Student: The target here is dihydroneopterin aldolase from Rhodospirillales, and the binder is a nanobody.
The target sequence: MTSEKSAISGSQLTEQKLIVRDLTLSCNIGLTEEERLRPQRLKVNLELTLTPLPVLNDEIDETINYGILVKKVRNVCLQTKVKLLETLANDISETCFFDERIKAVHMRIEKLDRYPDVAGVGIEITRHRS
The starting nanobody: EVQLVESGGGLVQPGGSLRLSCAASGFTLSDYGMSWVRQAPGKGLEWVSYIFGSRGYTNYADSVKGRFTISRDNSKNTLYLQMNSLRAEDTASYYCARNLGYQNKYSVWGQGTLVTVSS

The two are predicted to dock like this:
Amino acid sequence: MTSEKSAISGSQLTEQKLIVRDLTLSCNIGLTEEERLRPQRLKVNLELTLTPLPVLNDEIDETINYGILVKKVRNVCLQTKVKLLETLANDISETCFFDERIKAVHMRIEKLDRYPDVAGVGIEITRHRS
Amino acid sequence: EVQLVESGGGLVQPGGSLRLSCAASGFTLSDYGMSWVRQAPGKGLEWVSYIFGSRGYTNYADSVKGRFTISRDNSKNTLYLQMNSLRAEDTASYYCARNLGYQNKYSVWGQGTLVTVSS
């Protein structure tokens, strides 16, 4: 158990988040089957709290691949047939725990087209890995 | 102890169908992403299909999309791969694997079951 600090200038990485801002998705959700046949625009904002991991060798496995994250979120939206935005948000947050280094997910998801006089209506949740 | 045990492999004619099973023990299948991965004789590993989440969202390799269906039965803690319209190039050992969720990394592997598609 030996600490070697010579390669790092004495500062320590203590908090790290991965941010996905304003991801716009077309999802087939709604209370009726007819609503689910017509895509609705959703705006998704994610903040993932990570185990702080030093990047020492410039290798992708030293960090979270945000391309994989975004593809997984899109895949949930493409396949979903759920009725409620709350259910979709839970499913998206489950997929965000795809890497064990992700400790928490903070997410806002908003319907953009539900009401002509409302810019967005949605939910905001935070989930921690048990 | 954590185990995955595949079954259902065998010899089948081109155009035929086969259903593979993977019994899981020591963990709850629906808590993890699960994959089918195959290895043709003398070749490397090829990811085939993936299922994850409480609702069972799925994804498929382009080479099998429309022909293969991944599913699970949570009451039996068992993963399935329904393979239809089989082709000679589908000949491989098929493995069920528990995903680590990063770049198709896997924490648990089954022993594999051989599928041979031949006239």
Where on the target does the nanobody sit?

Tutor: On a surface made of helices and the loops beside them. The helical part includes Asp61, Ile68, Leu69, Lys72, Asn75, Val76, Gln79, Asp91, Glu94, Thr95 and Phe98; the loops add Asn65, Thr80, Val82, Asp99, Glu100 and Arg101. So it mixes greasy patches with charges of both signs. The starting nanobody reaches it mainly through CDR2, with help from CDR3. Residues are counted straight along each chain, not by an antibody scheme. Everything we discuss, structures and outcomes alike, comes from computer models; no experiment has checked any of it.

Student: Start with S54H in CDR2 and G101L in CDR3. Do they leave the nanobody binding the target better or worse than the starting design?

Tutor: Neither; predicted binding is about equal, so the starting design stays the best so far. Binder Ser54 hydrogen-bonds to target Glu94 through both its backbone and its side chain, and His54 keeps only a side-chain bond. Gly101 grazes Phe98 and Asp99, while Leu101 also brushes Phe97 and Arg129. Perhaps the polar contact with Glu94 matters more than which side chain makes it.

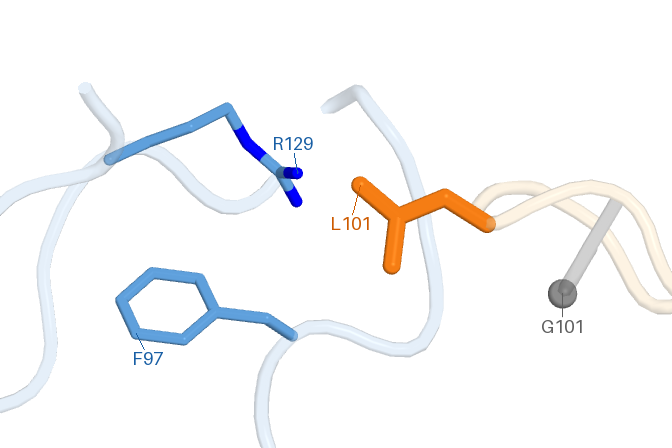
Close-up of G101L, with the old side chain in gray, the new one in orange, and target residues Phe97 and Arg129 in blue. The close-ups each come from a single predicted structure, whose polar contacts are dashed; the description keeps to bonds found in a majority of the models.

Student: Next, from that same starting design, T58S in CDR2 with G101E in CDR3. Harmful or helpful to the complex?

Tutor: Harmful, by the prediction, and neither edit is kept. In the best design so far, Thr58 bonds through its backbone to Asn75 and Gln79, and through its side chain to Gln79. The model finds no dependable placement for the variant, so its new contacts can't be read. One plausible factor is charge: Glu101 would bring a negative group towards target Asp99, which is also negative.

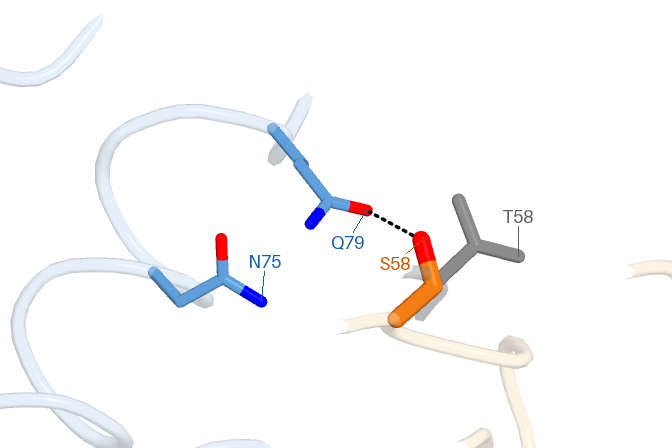
Close-up of T58S, with target residues Asn75 and Gln79.

Student: What about Y57V in CDR2 together with Y102R and Q103L in CDR3? Is the target held more firmly than by the best design so far?

Tutor: No, less firmly, according to the model, so all three are dropped. Tyr57 lies against Val76, Gln79, Thr80 and Asp91 and hydrogen-bonds to the last two. Tyr102 rests on Asp61 and Asp99, and Gln103 on Ile68. The variant's own pose is too uncertain to interpret. Valine cannot make tyrosine's side-chain hydrogen bonds, which may be part of the loss, but the three edits can't be separated.

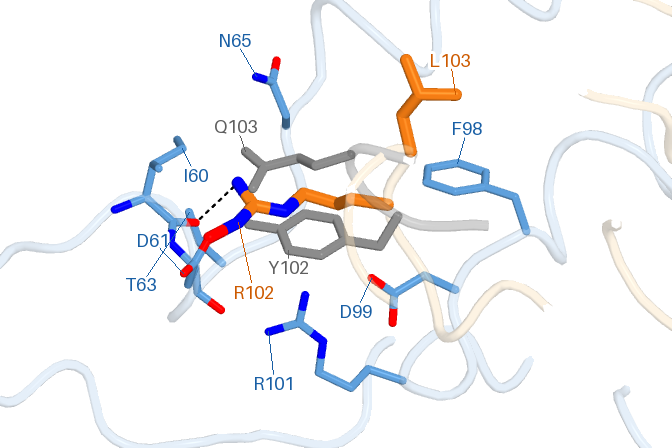
Close-up of Y102R and Q103L, with target residues including Asp61, Asp99 and Arg101.

Student: Now G33I in CDR1, T58Y in CDR2 and G101R in CDR3, still on the starting design. Better or worse?

Tutor: Far better, in the prediction, and all three edits are carried forward as the new best design. Gly33 had no steady contact; Ile33 sits against Lys72 and Phe98. Tyr58 keeps the backbone bonds to Asn75 and Gln79, trading the side-chain bond for packing against Gln79. Binder Arg101 forms a salt bridge with target Glu100, though it also lies near the like-charged target Arg101. Elsewhere, Tyr50 and Phe52 now reach Lys72, and Phe52 also meets Phe98. Added greasy contact and a matched charge probably both help, in shares we can't assign.

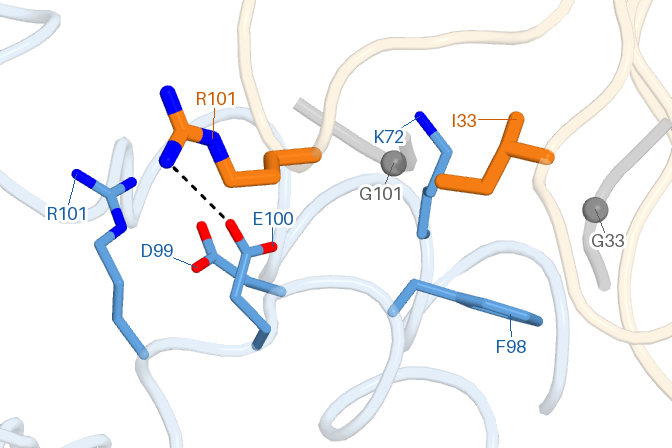
Close-up of G33I and G101R, with target residues Lys72, Phe98, Asp99, Glu100 and Arg101.

Student: On that new best design, try F52A and Y58T in CDR2, plus Q103A in CDR3. Helpful or harmful?

Tutor: Harmful, and by a large predicted margin, so the best design so far is unchanged. Phe52 covers Lys72, Val76, Thr95 and Phe98, while Ala52 only skims Thr95. Thr58 keeps the backbone bonds to Asn75 and Gln79 but loses tyrosine's packing. Gln103, which lightly touched Asp61 and Ile68, becomes an alanine with no steady contact. The likeliest reason is lost side-chain bulk, with the biggest visible loss at position 52.

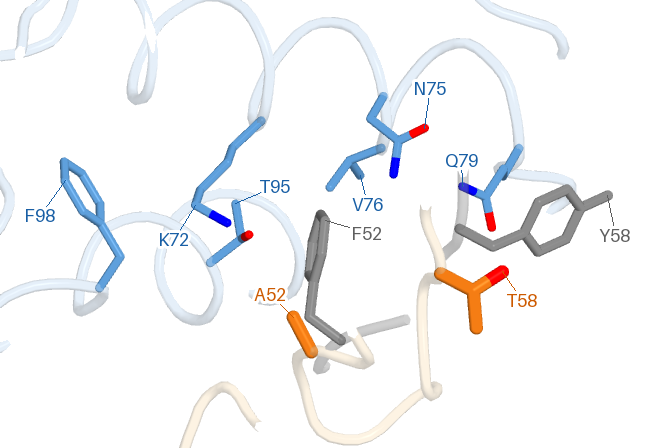
Close-up of F52A and Y58T, with target residues including Lys72, Gln79, Thr95 and Phe98.

Student: And R55Y and Y57H in CDR2, with Y102G in CDR3? Would that grip the target more firmly?

Tutor: No, far less firmly, in the model's estimate, and the edits are discarded. Arg55 forms a salt bridge with Asp91 and lies along Val82. Tyr57 also meets Asp91, as before. In the current best, Tyr102 covers Ile68, Leu69 and Asp99. No reliable pose emerges for the variant. Tyrosine can't replace arginine's positive charge, and glycine has no side chain to cover anything, so either could contribute.

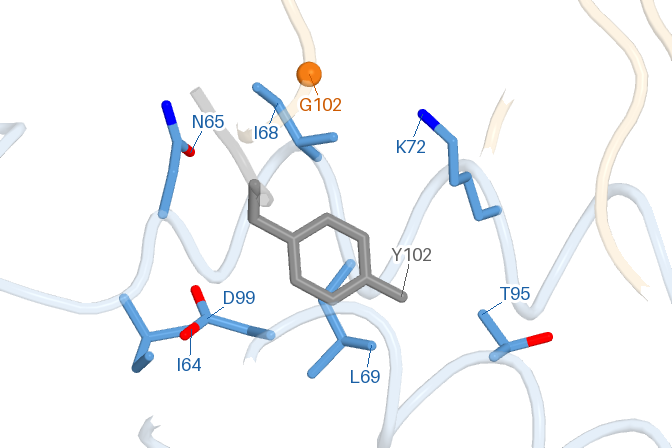
Close-up of Y102G, laid onto the earlier design's pose, with target residues including Ile68, Leu69 and Asp99.

Student: Then a gentler change at that arginine: R55K in CDR2, with Y102E and K105R in CDR3. Better or worse than the best design so far?

Tutor: Worse, and again the predicted drop is large; nothing is kept. Two of these edits preserve positive charge: Arg55 pairs with Asp91, and Lys105 with Asp61. Y102E is the drastic one, replacing an aromatic ring beside Ile68, Leu69 and Asp99 with a negative group. Repulsion from Asp99 is a reasonable suspicion, but the variant has no trustworthy pose to confirm it.

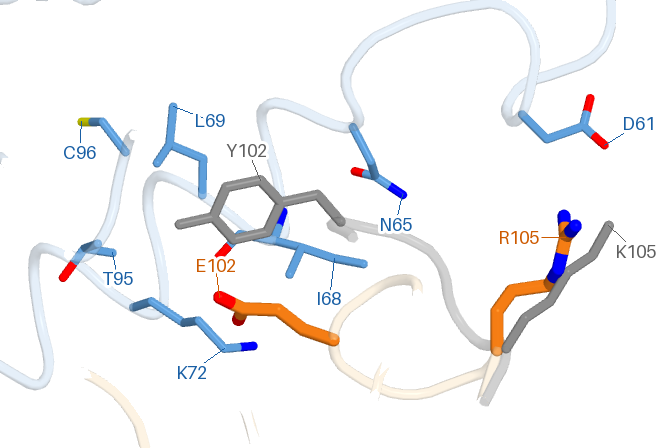
Close-up of Y102E and K105R, laid onto the earlier design's pose, with target residues including Asp61, Ile68 and Leu69.

Student: Consider Y58T in CDR2 with R101G and Q103K in CDR3. Is this harmful or helpful?

Tutor: Harmful, with a large predicted loss, so the best design so far stands. Tyr58 packs against Gln79, and binder Arg101 pairs with Glu100 while lying across Asp99 and target Arg101. Gln103 makes only light contact with Asp61 and Ile68. The new arrangement can't be read with confidence. Glycine certainly can't form the salt bridge to Glu100, which may explain part of the loss.

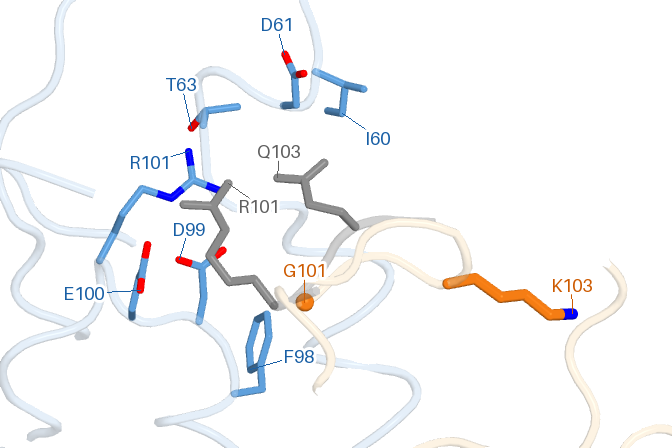
Close-up of R101G and Q103K, with target residues including Asp61, Asp99, Glu100 and Arg101.

Student: Y50I and R55Q in CDR2, Y102L in CDR3: do they hold the target more firmly?

Tutor: No, much less firmly, the model predicts, and all three are dropped. Tyr50 rests on Lys72, Arg55 pairs with Asp91, and Tyr102 spans Ile68, Leu69 and Asp99. Again, the variant yields no clear pose. Glutamine is polar but uncharged, so the salt bridge to Asp91 would go; that is a likely contributor, not a proven cause.

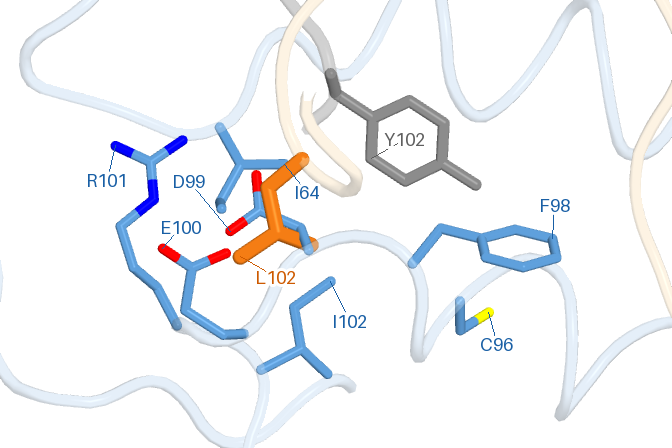
Close-up of Y102L, laid onto the earlier design's pose, with target residues including Phe98, Asp99 and Arg101.

Student: How about S30P in CDR1, Y50R in CDR2 and N104T in CDR3? Better or worse?

Tutor: Far worse, by the prediction, and the best design so far is untouched. Ser30 and Asn104 have no steady contact with the target, whereas Tyr50 lies against Lys72. Arg50 would set one positive charge near another, a plausible source of trouble. The variant's pose is unclear, though, and the other two edits can't be cleared.

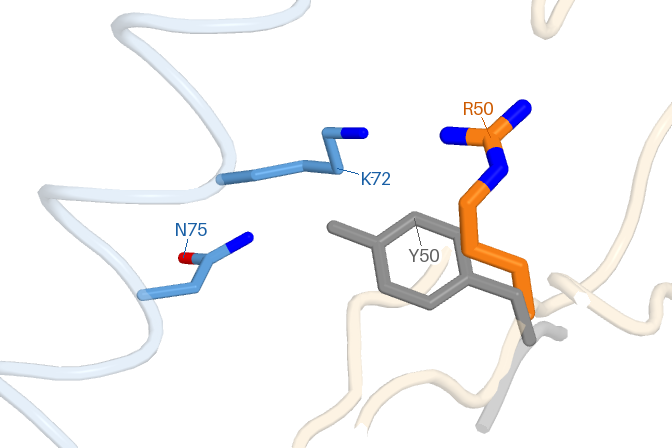
Close-up of Y50R, with target residues Lys72 and Asn75.

Student: I33W in CDR1 and Y58V in CDR2 swap one greasy side chain for another and an aromatic for an aliphatic. Helpful or harmful?

Tutor: Harmful, in the model's view, though less so than the last several, and neither is kept. Here the pose is readable, and it shifts. Ile33 touched Lys72 and Phe98; Trp33 instead meets Glu94 and Thr95, with a hydrogen bond to Glu94. Val58 keeps the backbone bonds to Asn75 and Gln79 but not the packing. Phe52 loses Lys72 and Phe98 and gains Glu94, while Lys105 pairs with Glu100. The larger tryptophan may not fit where isoleucine did, and the new contacts don't make up the difference.

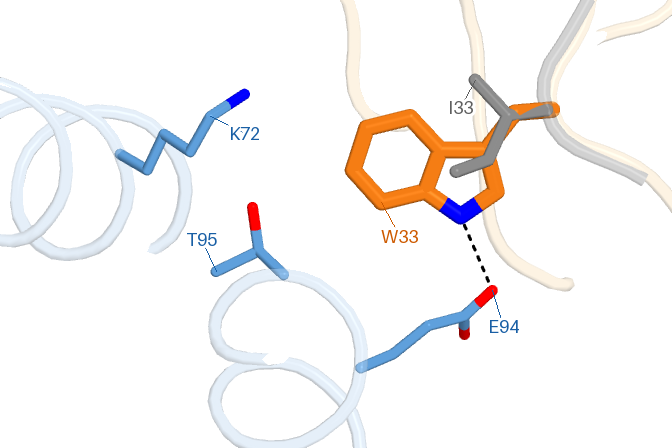
Close-up of I33W, with the old binder laid onto the new pose and target residues Lys72, Glu94 and Thr95.

Student: Now F52L in CDR2 with N99E in CDR3. Does the target end up bound more firmly?

Tutor: Yes, more firmly, by the prediction, and both edits join the best design so far. Leu52 still covers Lys72, Thr95 and Phe98, giving up only Val76. Asn99 had no steady contact; Glu99 forms a salt bridge with Lys72. That opposite-charge pairing is the clearest visible gain, though no variant tests it alone.

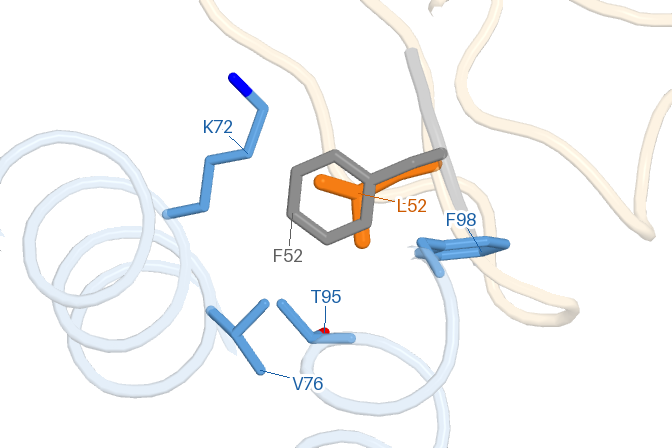
Close-up of F52L, with target residues Lys72, Val76, Thr95 and Phe98.

Student: With those two in place, try three CDR3 edits: L100Y, Q103T and N104G. Better or worse?

Tutor: Better, the model predicts, and all three are carried forward. The contacts don't really explain why. Position 100 has no steady contact before or after. Gln103 loses a side-chain hydrogen bond to the backbone of Asp61, and Thr103 just grazes Asp61, Ile68 and Arg101. Position 104 touches Ile68 lightly either way. The one visible gain is a backbone hydrogen bond from Tyr102 to Asp99.

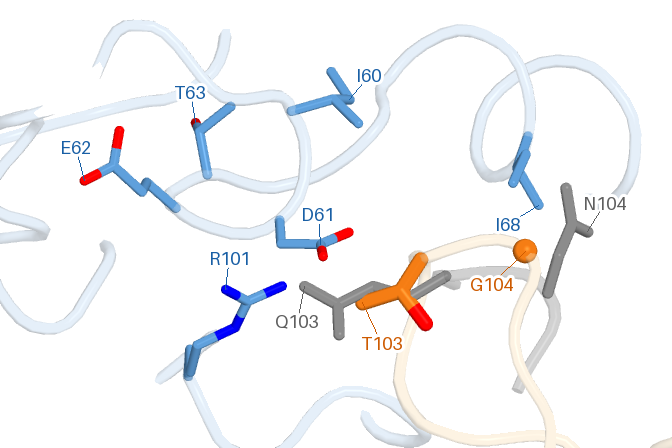
Close-up of Q103T and N104G, with target residues including Asp61, Ile68 and Arg101.

Student: Next, three neighbours in CDR2: G53Q, S54L and Y57H. Helpful or harmful to this latest best design?

Tutor: Harmful, with a large predicted drop, so none is kept. Gly53 skims Glu94 and Phe98, Ser54 hydrogen-bonds to Glu94 through backbone and side chain, and Tyr57 bonds to Thr80 and Asp91. The variant's pose is not dependable. Leucine's side chain can't hydrogen-bond to Glu94, which probably hurts, but Y57H also came with a large loss earlier, in other company.

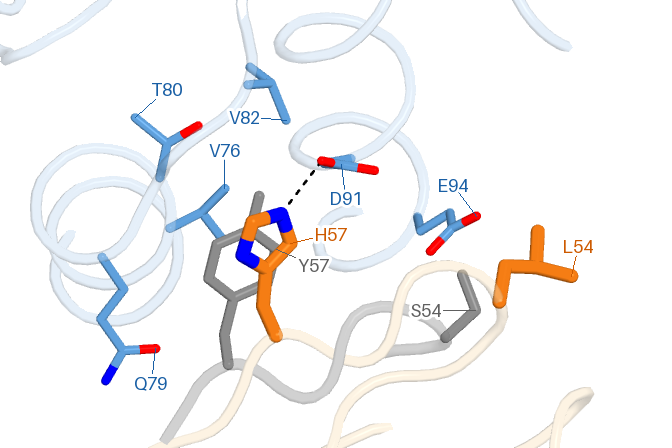
Close-up of S54L and Y57H, with target residues including Thr80, Asp91 and Glu94.

Student: And Y32R in CDR1 with G53R in CDR2? Is the hold firmer than in the best design so far?

Tutor: No, far less firm, as modelled, and both are rejected. Tyr32 lightly touched Phe98, and Arg32 has no steady contact. Arg53 gains a backbone hydrogen bond to Glu94, yet the pose shifts: Ile33 loses Lys72 and Phe98, and Tyr50 loses Lys72. Leu52 and Tyr102 move against Glu94, and binder Arg101 makes a backbone bond to Arg129. The bulk of an arginine in place of Gly53 may force that shift.

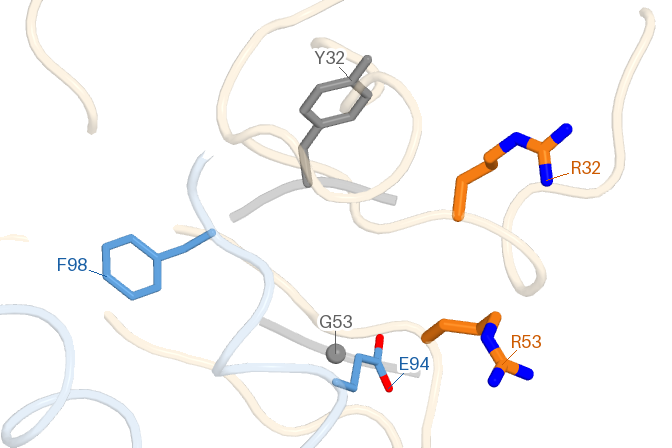
Close-up of Y32R and G53R, with target residues Glu94 and Phe98.

Student: Which design comes out on top, then?

Tutor: The one carrying G33I, F52L, T58Y, N99E, L100Y, G101R, Q103T and N104G, predicted to bind far better than the starting nanobody.
The final nanobody: EVQLVESGGGLVQPGGSLRLSCAASGFTLSDYIMSWVRQAPGKGLEWVSYILGSRGYYNYADSVKGRFTISRDNSKNTLYLQMNSLRAEDTASYYCAREYRYTGKYSVWGQGTLVTVSS

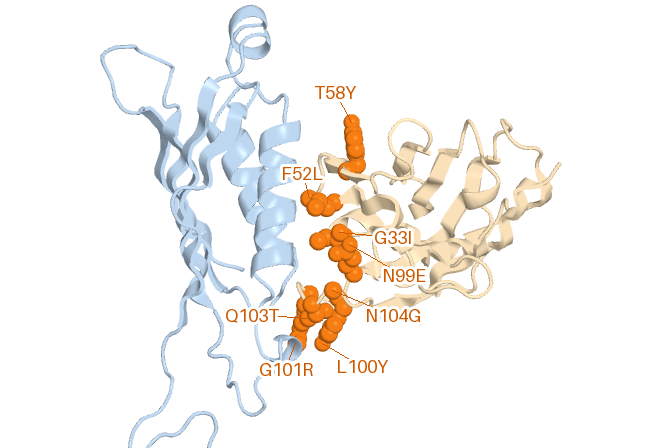
The whole final complex, target in pale blue and nanobody in pale orange, with the side chains that differ from the start shown as orange spheres.

Student: What does this target want from a binder?

Tutor: The predictions favor a CDR2 that combines charge, aromatic rings and a greasy core. Keep arginine at 55 facing Asp91: lysine, glutamine and tyrosine all appeared in far worse variants. Keep tyrosine at 57, where valine and histidine came with losses, and at 58, where serine, threonine and valine did. Position 52 wants greasy bulk, leucine or phenylalanine but not alanine. Position 54 wants a polar partner for Glu94, and 53 seems to favor glycine.

Around Lys72, the favored set is isoleucine at 33, tyrosine at 50 and glutamate at 99. In CDR3, arginine at 101 suits Glu100, and tyrosine at 102 suits the patch of Ile68, Leu69 and Asp99; arginine, glycine, glutamate and leucine there all came with losses. Lysine at 105 pairs with Asp61, though its one replacement, arginine, came in mixed company.

Avoid negative charge beside Asp99, extra positive charge beside Lys72, and bulk at 53. Hold all of this with some doubt: every edit arrived with at least one other, so no position has been judged alone.